Nanobody design against a BlaI/MecI/CopY family transcriptional regulator

The target is a BlaI/MecI/CopY family transcriptional regulator from Eubacteriales Family XIII. Incertae Sedis, possibly a single domain of it. The binder is a 113-residue nanobody (VHH).

Target sequence: MKHLPAAQLEVMLAVWEADEPITRNEIQRKLPDSQWKITTLNTLLNRLTQNGFLNFGHRGKEYVYSPLVTKDEYVAFEGKSILKNLYDNSIKKFVASVCNSSDLTEQEISSLQTLLSKLKEGDTCD

Starting binder sequence: QVQLQESGGGLVQPGGSLRLSCAASGTGASLKNAGWYRQAPGKERELVASINSEDQKGYAESVEGRFTISRDNVKNTLYLQMNSLKPEDTAMYYCRDFLSDSWGQGTQVTVSS

Computed backbone of the complex, before any changes:
């Protein structure tokens, strides 16, 4: 799986937000600034399809797109890459960095404690 | 360390059929998100069929209605059934596992009278 450049990631975020396969025009309406030219979006959709991120089909005469890679699958890949490249595969260093740069809520801390307890017992992460 | 091996290519007459197979092996081998590509001489490799983990399938317009992608999760094998073959379908066909970004070596399909 490949790291997505920012413009391609924005397109994928719009597709992942949809509950159903969606058309190019529907994708364009979901993009934040509506400044995207149709030709640029067509190019990005083709790249995402050829790189195995999007599936495509037809709804009548129009192409529709759906994810080949789920958002959860991509986020897991990105998280692994960040840990490896920036934190020496250390979850401790990553957590320390987040604590130093932003405040964690008590709810977030409690959720992390619960998750860590499940991992220590051999359960899977949810 | 996913290894993919294609088979089932060959020489066939126009209008004929072939079934390609792609067997996955190695640690973490899966074909949850996978596809078939083809590359004719002097052309770019193109995606012709894809399947995701929910069995949703996609086809290039040039092959829709003629090609069928399928997967056997027990055998960890991806298939491409190619019917009504045309000379334009002549290419090296590759399978790809999207999650591991692994490619097979390819199998040649030649459609000629």
């Amino acid at each position: 799986m490949k790291h997505l450049p920012a413009a391609q990631l924005e397109v994928m975020l719009a597709v992942w937000e949809a509950d159903e396969p969606i058309t190019r025009n529907e994708i364009q309406r979901k993009l934040p600034d509506s400044q995207w030219k149709i030709t640029t979006l067509n190019t990005l959709l083709n790249r995402l399809t050829q790189n195995g991120f999007l599936n495509f089909g037809h709804r009548g005469k129009e192409y529709v797109y759906s994810p080949l890679v789920t958002k959860d699958e991509y986020v897991a890949f990105e998280g692994k890459s960040i840990l490896k490249n920036l934190y020496d595969n250390s979850i401790k260093k990553f957590v320390a960095s987040v604590c130093n740069s932003s405040d964690l809520t008590e709810q977030e801390i409690s959720s992390l404690q619960t998750l860590l307890s499940k991992l220590k017992e051999g359960d899977t992460c949810d | 360390q996913v290894q993919l091996q294609e088979s089932g290519g060959g020489l066939v007459q126009p209008g004929g059929s072939l079934r390609l197979s792609c067997a996955a092996s190695g640690t973490g081998a899966s074909l949850k998100n996978a596809g078939w590509y083809r590359q004719a001489p002097g052309k770019e490799r193109e995606l012709v069929a894809s399947i995701n983990s929910e069995d949703q399938k996609g086809y290039a317009e040039s092959v829709e209605g003629r090609f069928t992608i399928s997967r056997d999760n027990v055998k960890n094998t991806l298939y491409l059934q190619m019917n009504s073959l045309k000379p334009e379908d002549t290419a090296m066909y590759y399978c790809r596992d999207f999650l591991s970004d692994s490619w097979g070596q390819g199998t040649q399909v030649t459609v000629s009278s």

The site on the target spans helix residues Thr49, Gln50, Asn51 and Glu73, strand residues Asn55, Phe56, His58 and Pro67, and loop residues Met1, Lys2, Gly52, Phe53, Leu68 and Val69. Numbering is sequential along each chain and follows no antibody scheme. All structures and binding effects described here are computed rather than measured.

Each candidate is made from the current lead, the best design so far, and compared with it. Substitutions are always in the binder.

1. Asparagine 33 to tryptophan in CDR1 comes with asparagine 52 to phenylalanine in CDR2. Asn33 hydrogen-bonds to target Glu73, while Asn52 bonds to the backbone of target Pro67 and rests against Leu68. Predicted target engagement is greatly reduced relative to the current lead. No reliable pose emerges. The rings may be too bulky, but their effects cannot be separated.

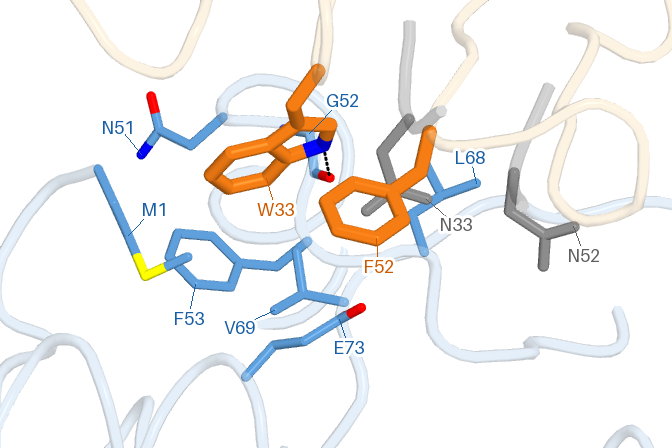
Asparagine 33 to tryptophan and asparagine 52 to phenylalanine, with old side chains gray, new ones orange, and target residues including Leu68 and Glu73 blue. These views use one predicted model apiece and draw its polar contacts as dashes; the text counts only contacts that most of the models share.

2. Asparagine 52 to aspartate alters the side chain that meets target Pro67 and Leu68. Think of it as a downgrade to predicted binding. The binder cannot be placed with confidence. Aspartate cannot donate a hydrogen bond to a backbone carbonyl, which may matter in this version of the interface.

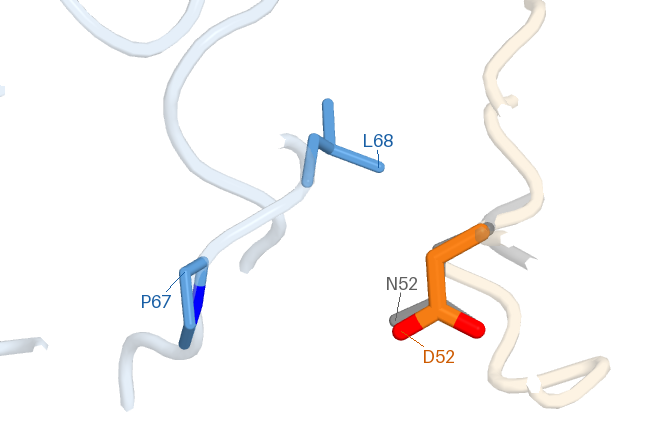
Asparagine 52 to aspartate, with target Pro67 and Leu68.

3. Glycine 58 to phenylalanine adds a side chain where the CDR2 backbone hydrogen-bonds to target Asn55. What this does to modelled binding is weaken it. The pose becomes uncertain, plausibly because a close backbone approach leaves no room for a ring.

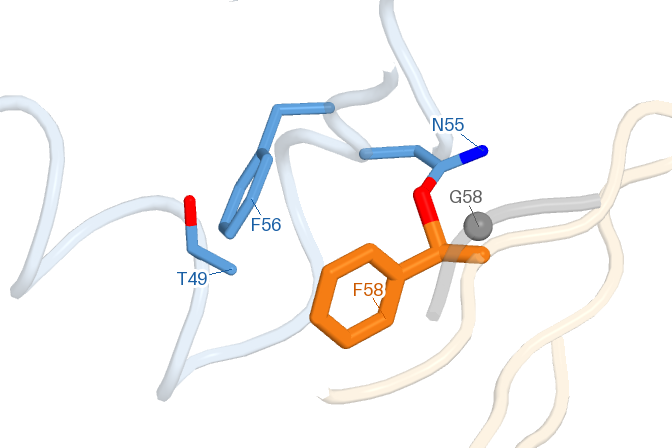
Glycine 58 to phenylalanine, with target Thr49, Asn55 and Phe56.

4. Glutamine 56 to lysine changes another CDR2 residue whose backbone bonds to target Asn55. Swap in lysine and the binder is predicted to bind much like the current lead, which stays. Lys56 only grazes Asn55, suggesting that this position contributes modestly.

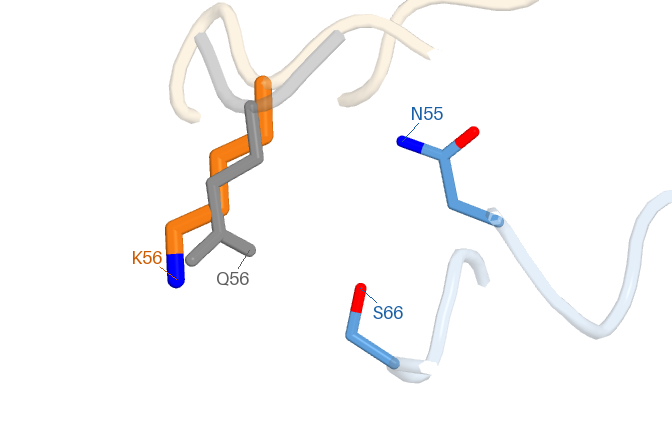
Glutamine 56 to lysine, with target Asn55 and Ser66.

5. Glycine 58 to glutamine puts a flexible, polar side chain at the backbone contact with target Asn55. Computed engagement falls far below that of the current lead. No dependable pose is found, so polarity and flexibility apparently cannot stand in for glycine's small size.

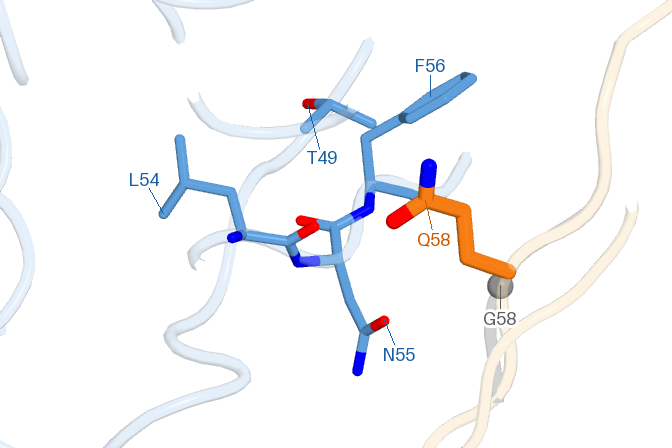
Glycine 58 to glutamine, with target Thr49, Leu54, Asn55 and Phe56.

6. Serine 50 to proline replaces a CDR2 residue that hydrogen-bonds to target Asn55 and lies against Leu68. This is a large upgrade to predicted binding, and the candidate becomes the current lead. Pro50 gives up the hydrogen bond and keeps the Leu68 contact. Its compact, nonpolar ring probably suits the leucine better than a hydroxyl does.

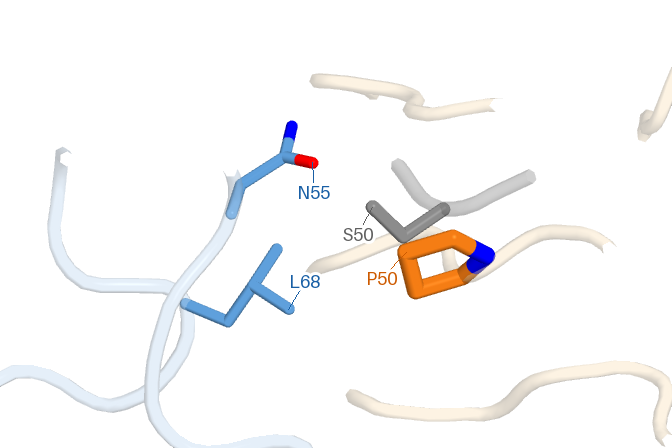
Serine 50 to proline, with target Asn55 and Leu68.

7. Serine 53 to aspartate changes a CDR2 residue in glancing contact with target Glu73. The substitution is predicted to weaken binding. Asp53 holds no consistent contact with the target, and repulsion between its carboxylate and that of Glu73 is a likely cause.

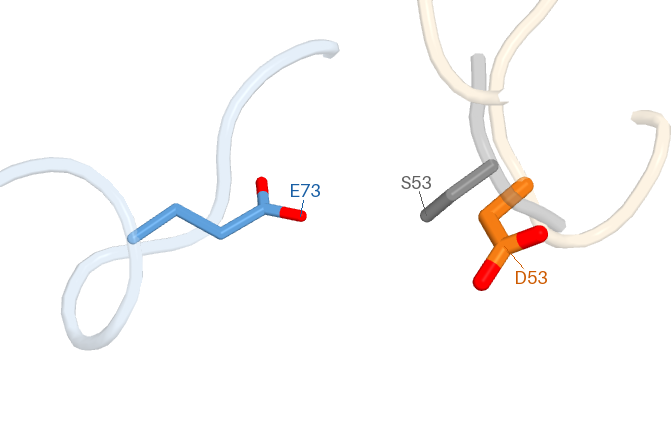
Serine 53 to aspartate, with target Glu73.

8. Asparagine 33 to proline replaces a CDR1 residue that, in the current lead, only brushes target Leu68 and Glu73. Swap in proline and the result is a stronger predicted binder, which takes over as the current lead. Pro33 settles against Leu68. Binder Gln56 regains its backbone bond to target Asn55, and binder Leu99 gains packing against target Val69 and Glu73. Proline may both cover the leucine and steady the surrounding loops.

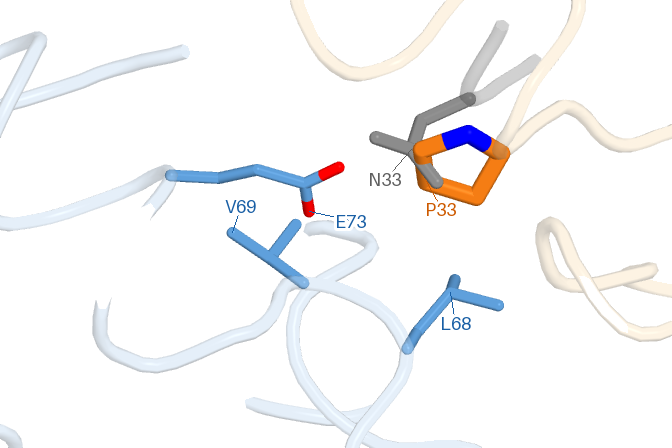
Asparagine 33 to proline, with target Leu68, Val69 and Glu73.

9. Proline 50 to phenylalanine is paired with tyrosine 59 to leucine in CDR2. Pro50 now sits against target Phe56 and Leu68, while Tyr59 scarcely reaches Phe56. Predicted engagement drops sharply relative to the current lead. The complex has no trustworthy pose. Crowding at position 50 is plausible, though neither substitution is tested alone.

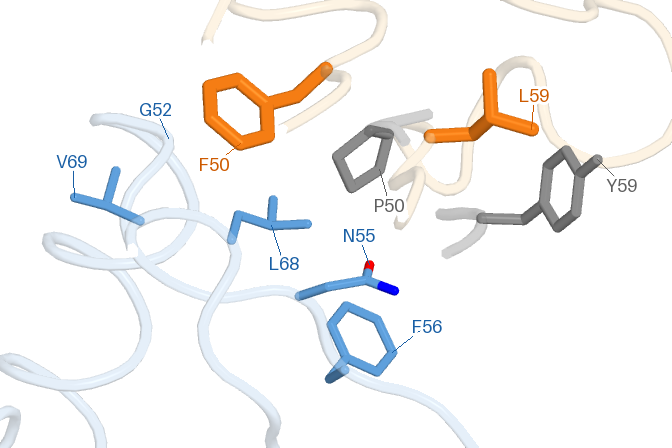
Proline 50 to phenylalanine and tyrosine 59 to leucine, with target residues including Asn55, Phe56 and Leu68.

10. Proline 33 to isoleucine and asparagine 52 to leucine replace residues that both lean on target Leu68. Think of the pair as a major downgrade to modelled binding. The binder's placement is unresolved. Hydrophobicity near Leu68 seems insufficient without the appropriate shape, but either change could be responsible.

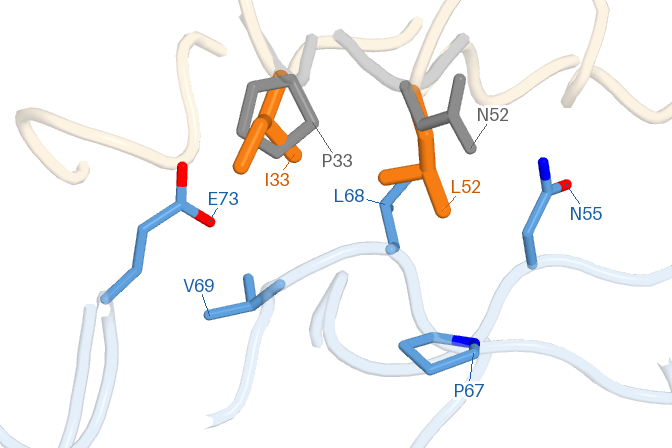
Proline 33 to isoleucine and asparagine 52 to leucine, laid onto the earlier design's pose, with target residues including Pro67, Leu68 and Val69.

11. Arginine 96 to tyrosine changes a CDR3 residue that hydrogen-bonds to the backbone of target Asn51. What it does to predicted binding is weaken it greatly. Tyr96 bonds to the backbone of target Met1 instead, and binder Ser53 bonds to target Glu73. Framework Leu47, however, loses its hold on target Thr49, Gln50 and Phe56, suggesting that the binder shifts at the expense of its framework contacts.

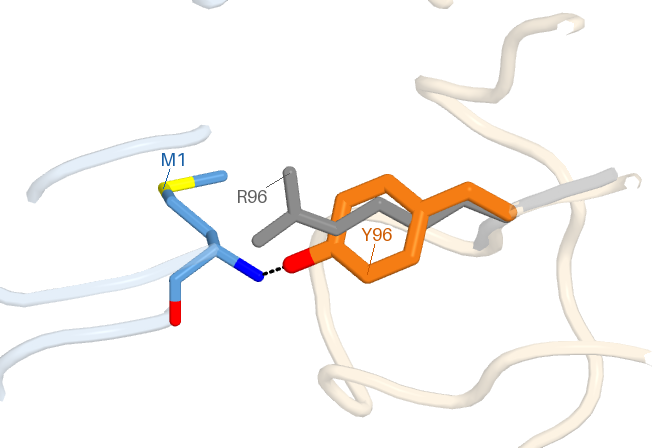
Arginine 96 to tyrosine, with target Met1 and the old binder laid onto the new pose.

12. Glycine 58 to asparagine places a short amide where the binder backbone bonds to target Asn55. Swap it in and the binder ends up far weaker in the prediction. Asn58 hydrogen-bonds to target Asn55 and the Phe56 backbone and touches both residues. Meanwhile binder Leu47 and Pro50 lose Phe56, and binder Gln56 loses its bond to Asn55. The side chain appears to make its own contacts by displacing those of its neighbours.

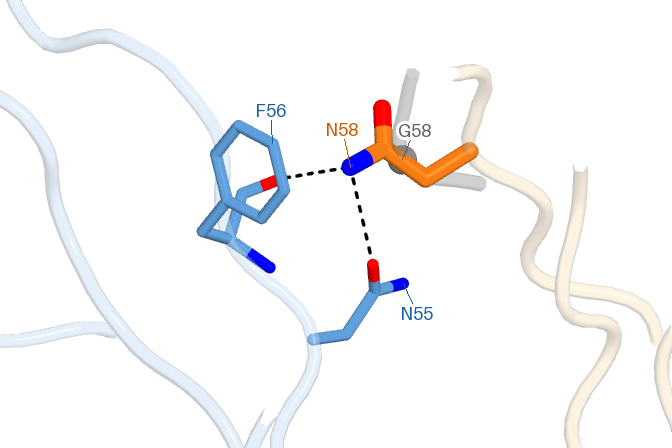
Glycine 58 to asparagine, with target Asn55 and Phe56.

13. Aspartate 101 to glutamate lengthens a CDR3 side chain that just reaches target Met1 and Lys2. Modelled engagement is reduced relative to the current lead. Glu101 lies against both and bonds to the Lys2 backbone, but binder Phe98 loses its backbone-to-backbone bond with Met1. That pairing may be worth more than the added contacts.

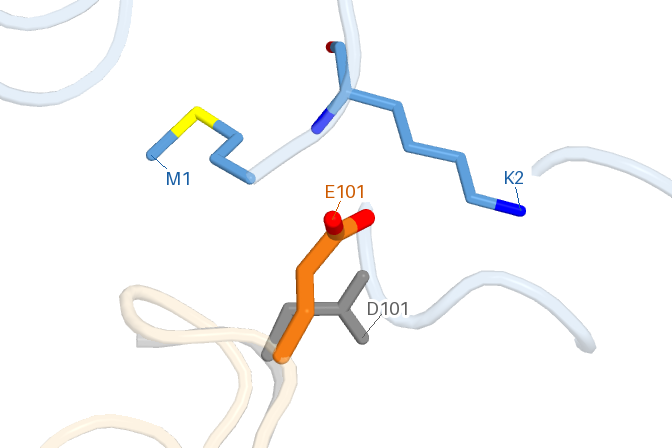
Aspartate 101 to glutamate, with target Met1 and Lys2.

14. Asparagine 52 to tyrosine changes a residue resting on target Leu68. It amounts to a steep downgrade to expected binding. No convincing pose results. With this substitution made alone, the likely reading is that position 52 lacks room for an aromatic ring.

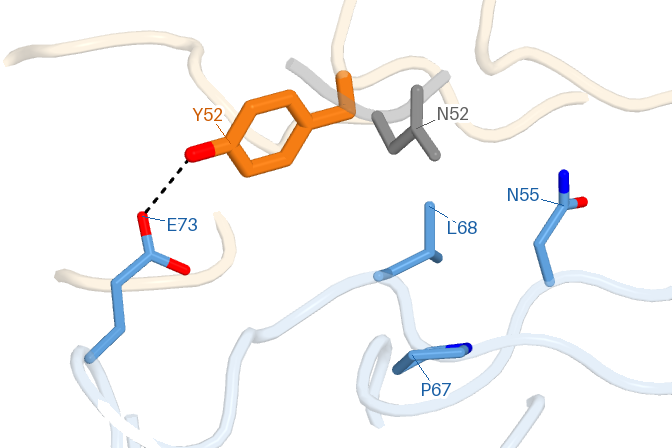
Asparagine 52 to tyrosine, with target Asn55, Pro67, Leu68 and Glu73.

15. Tyrosine 59 to phenylalanine removes the hydroxyl from a residue that skims target Phe56. This leaves predicted binding about as it is, and the current lead keeps its tyrosine. Phe59 makes the same faint contact, so the hydroxyl probably adds little.

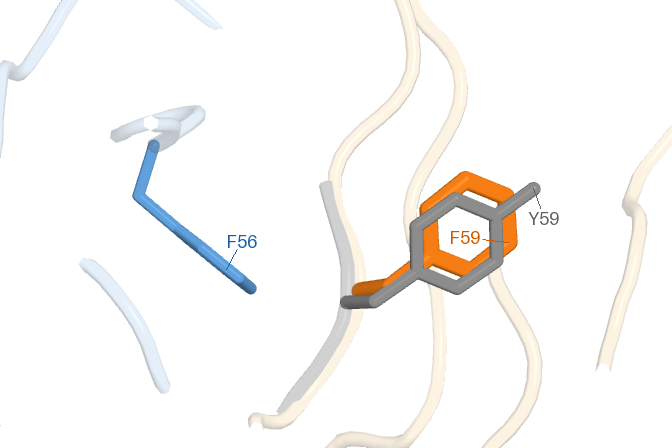
Tyrosine 59 to phenylalanine, with target Phe56.

16. Asparagine 52 to aspartate comes with phenylalanine 98 to glutamine in CDR3. Asn52 touches target Leu68, while Phe98 lies against target Gly52 and Leu68 and pairs backbones with Met1. Swap in both and the binder is predicted to be stronger, becoming the current lead. Gln98 keeps the Met1 pairing, bonds to the backbones of target Asn51 and Gly52, and fits against Gly52 and Val69. Asp52 only grazes target Asn55, Pro67 and Leu68, and binder Leu47 gains packing against target Gln50. Neither substitution can take sole credit. Aspartate may cost less than in candidate 2 because Asn52 has already lost its bond to Pro67.

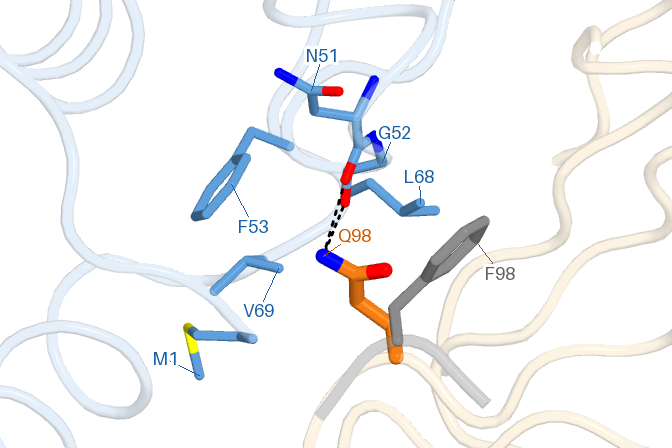
Phenylalanine 98 to glutamine, with target residues including Met1, Asn51, Gly52 and Val69.

17. Glutamine 98 to valine removes the amide from a residue contacting target Met1, Asn51, Gly52 and Val69. Predicted engagement is comparable to that of the current lead, which retains glutamine. Val98 keeps only the backbone pairing with Met1. Glutamine's other contacts thus seem dispensable, and they do not readily explain the previous gain.

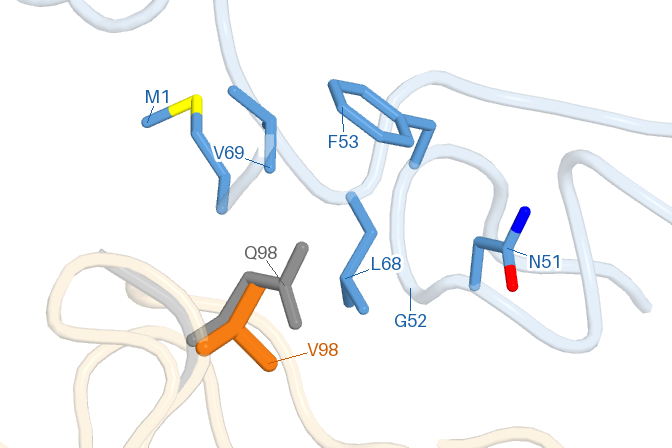
Glutamine 98 to valine, with target residues including Met1, Asn51, Gly52 and Val69.

18. Glycine 58 to tyrosine brings a polar ring to the backbone contact with target Asn55. Think of it as a large downgrade to computed binding. Tyr58 presses on Asn55 and bonds to target Ser66, while binder Pro33 and Ser53 pick up target Val69 and Glu73 respectively. Binder Leu47 and Pro50 lose target Phe56, and binder Gln56 loses its Asn55 bond, as though the ring pries this region open.

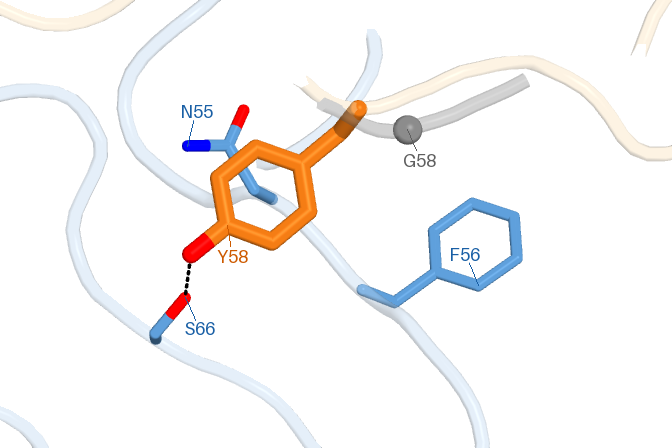
Glycine 58 to tyrosine, with target Asn55, Phe56 and Ser66.

19. Glycine 58 to asparagine alters the same contact with target Asn55, now in a binder carrying Asp52 and Gln98. Its predicted effect is to weaken binding severely. Asn58 touches target Phe56 and bonds to its backbone, and binder Ser53 bonds to target Glu73. Binder Leu47, Pro50 and Gln56 suffer the same losses as in candidate 12, again pointing to a lack of space.

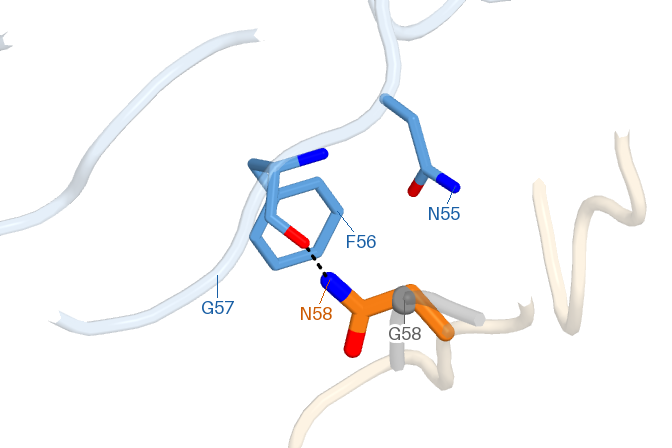
Glycine 58 to asparagine, with target Asn55, Phe56 and Gly57.

The best design overall is candidate 16, which carries asparagine 33 to proline, serine 50 to proline, asparagine 52 to aspartate and phenylalanine 98 to glutamine. It is predicted to bind far better than the starting design, and its interface is modelled with confidence.

Final binder sequence: QVQLQESGGGLVQPGGSLRLSCAASGTGASLKPAGWYRQAPGKERELVAPIDSEDQKGYAESVEGRFTISRDNVKNTLYLQMNSLKPEDTAMYYCRDQLSDSWGQGTQVTVSS

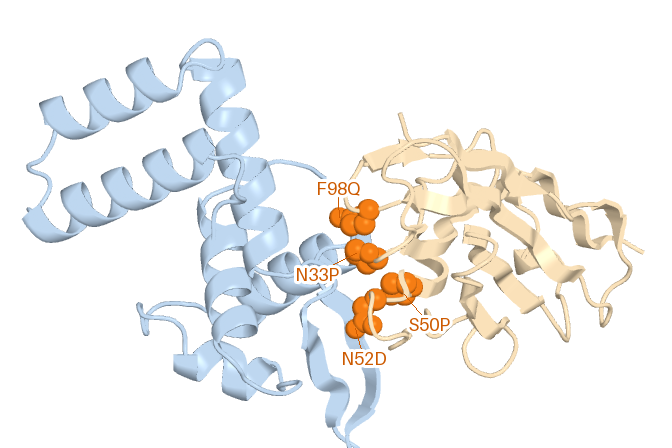
The final complex, with the target pale blue, the binder pale orange, and side chains that differ from the start as orange spheres.

The predictions favor compact, nonpolar residues against the target's hydrophobic side chains: binder Pro33 on Leu68, and binder Pro50 on Leu68 and Phe56. Beside target Asn55 they favor glycine at binder position 58, where every replacement tried fares worse, even those that add hydrogen bonds. The framework also carries the interface, with Leu47 against target Thr49, Gln50 and Phe56, and Tyr37 bonded to the Gln50 backbone.

In CDR3, the predictions favor Arg96 reaching the backbone of target Asn51, and backbone pairing of residues 98 and 99 with target Met1. Glutamine and valine serve about equally at binder position 98. In CDR2, lysine at 56 and phenylalanine at 59 are tolerated, while aspartate at 52 is supported only alongside the other retained changes.

The changes to avoid in the binder are a side chain at 58, an aromatic ring at 52, aspartate at 53, tyrosine at 96 and glutamate at 101. Larger residues at 33 and 50 are suspect too, although they appear only in paired substitutions. Against this target, the predictions favor preserving close backbone approaches and existing packing over adding contacts that disturb them.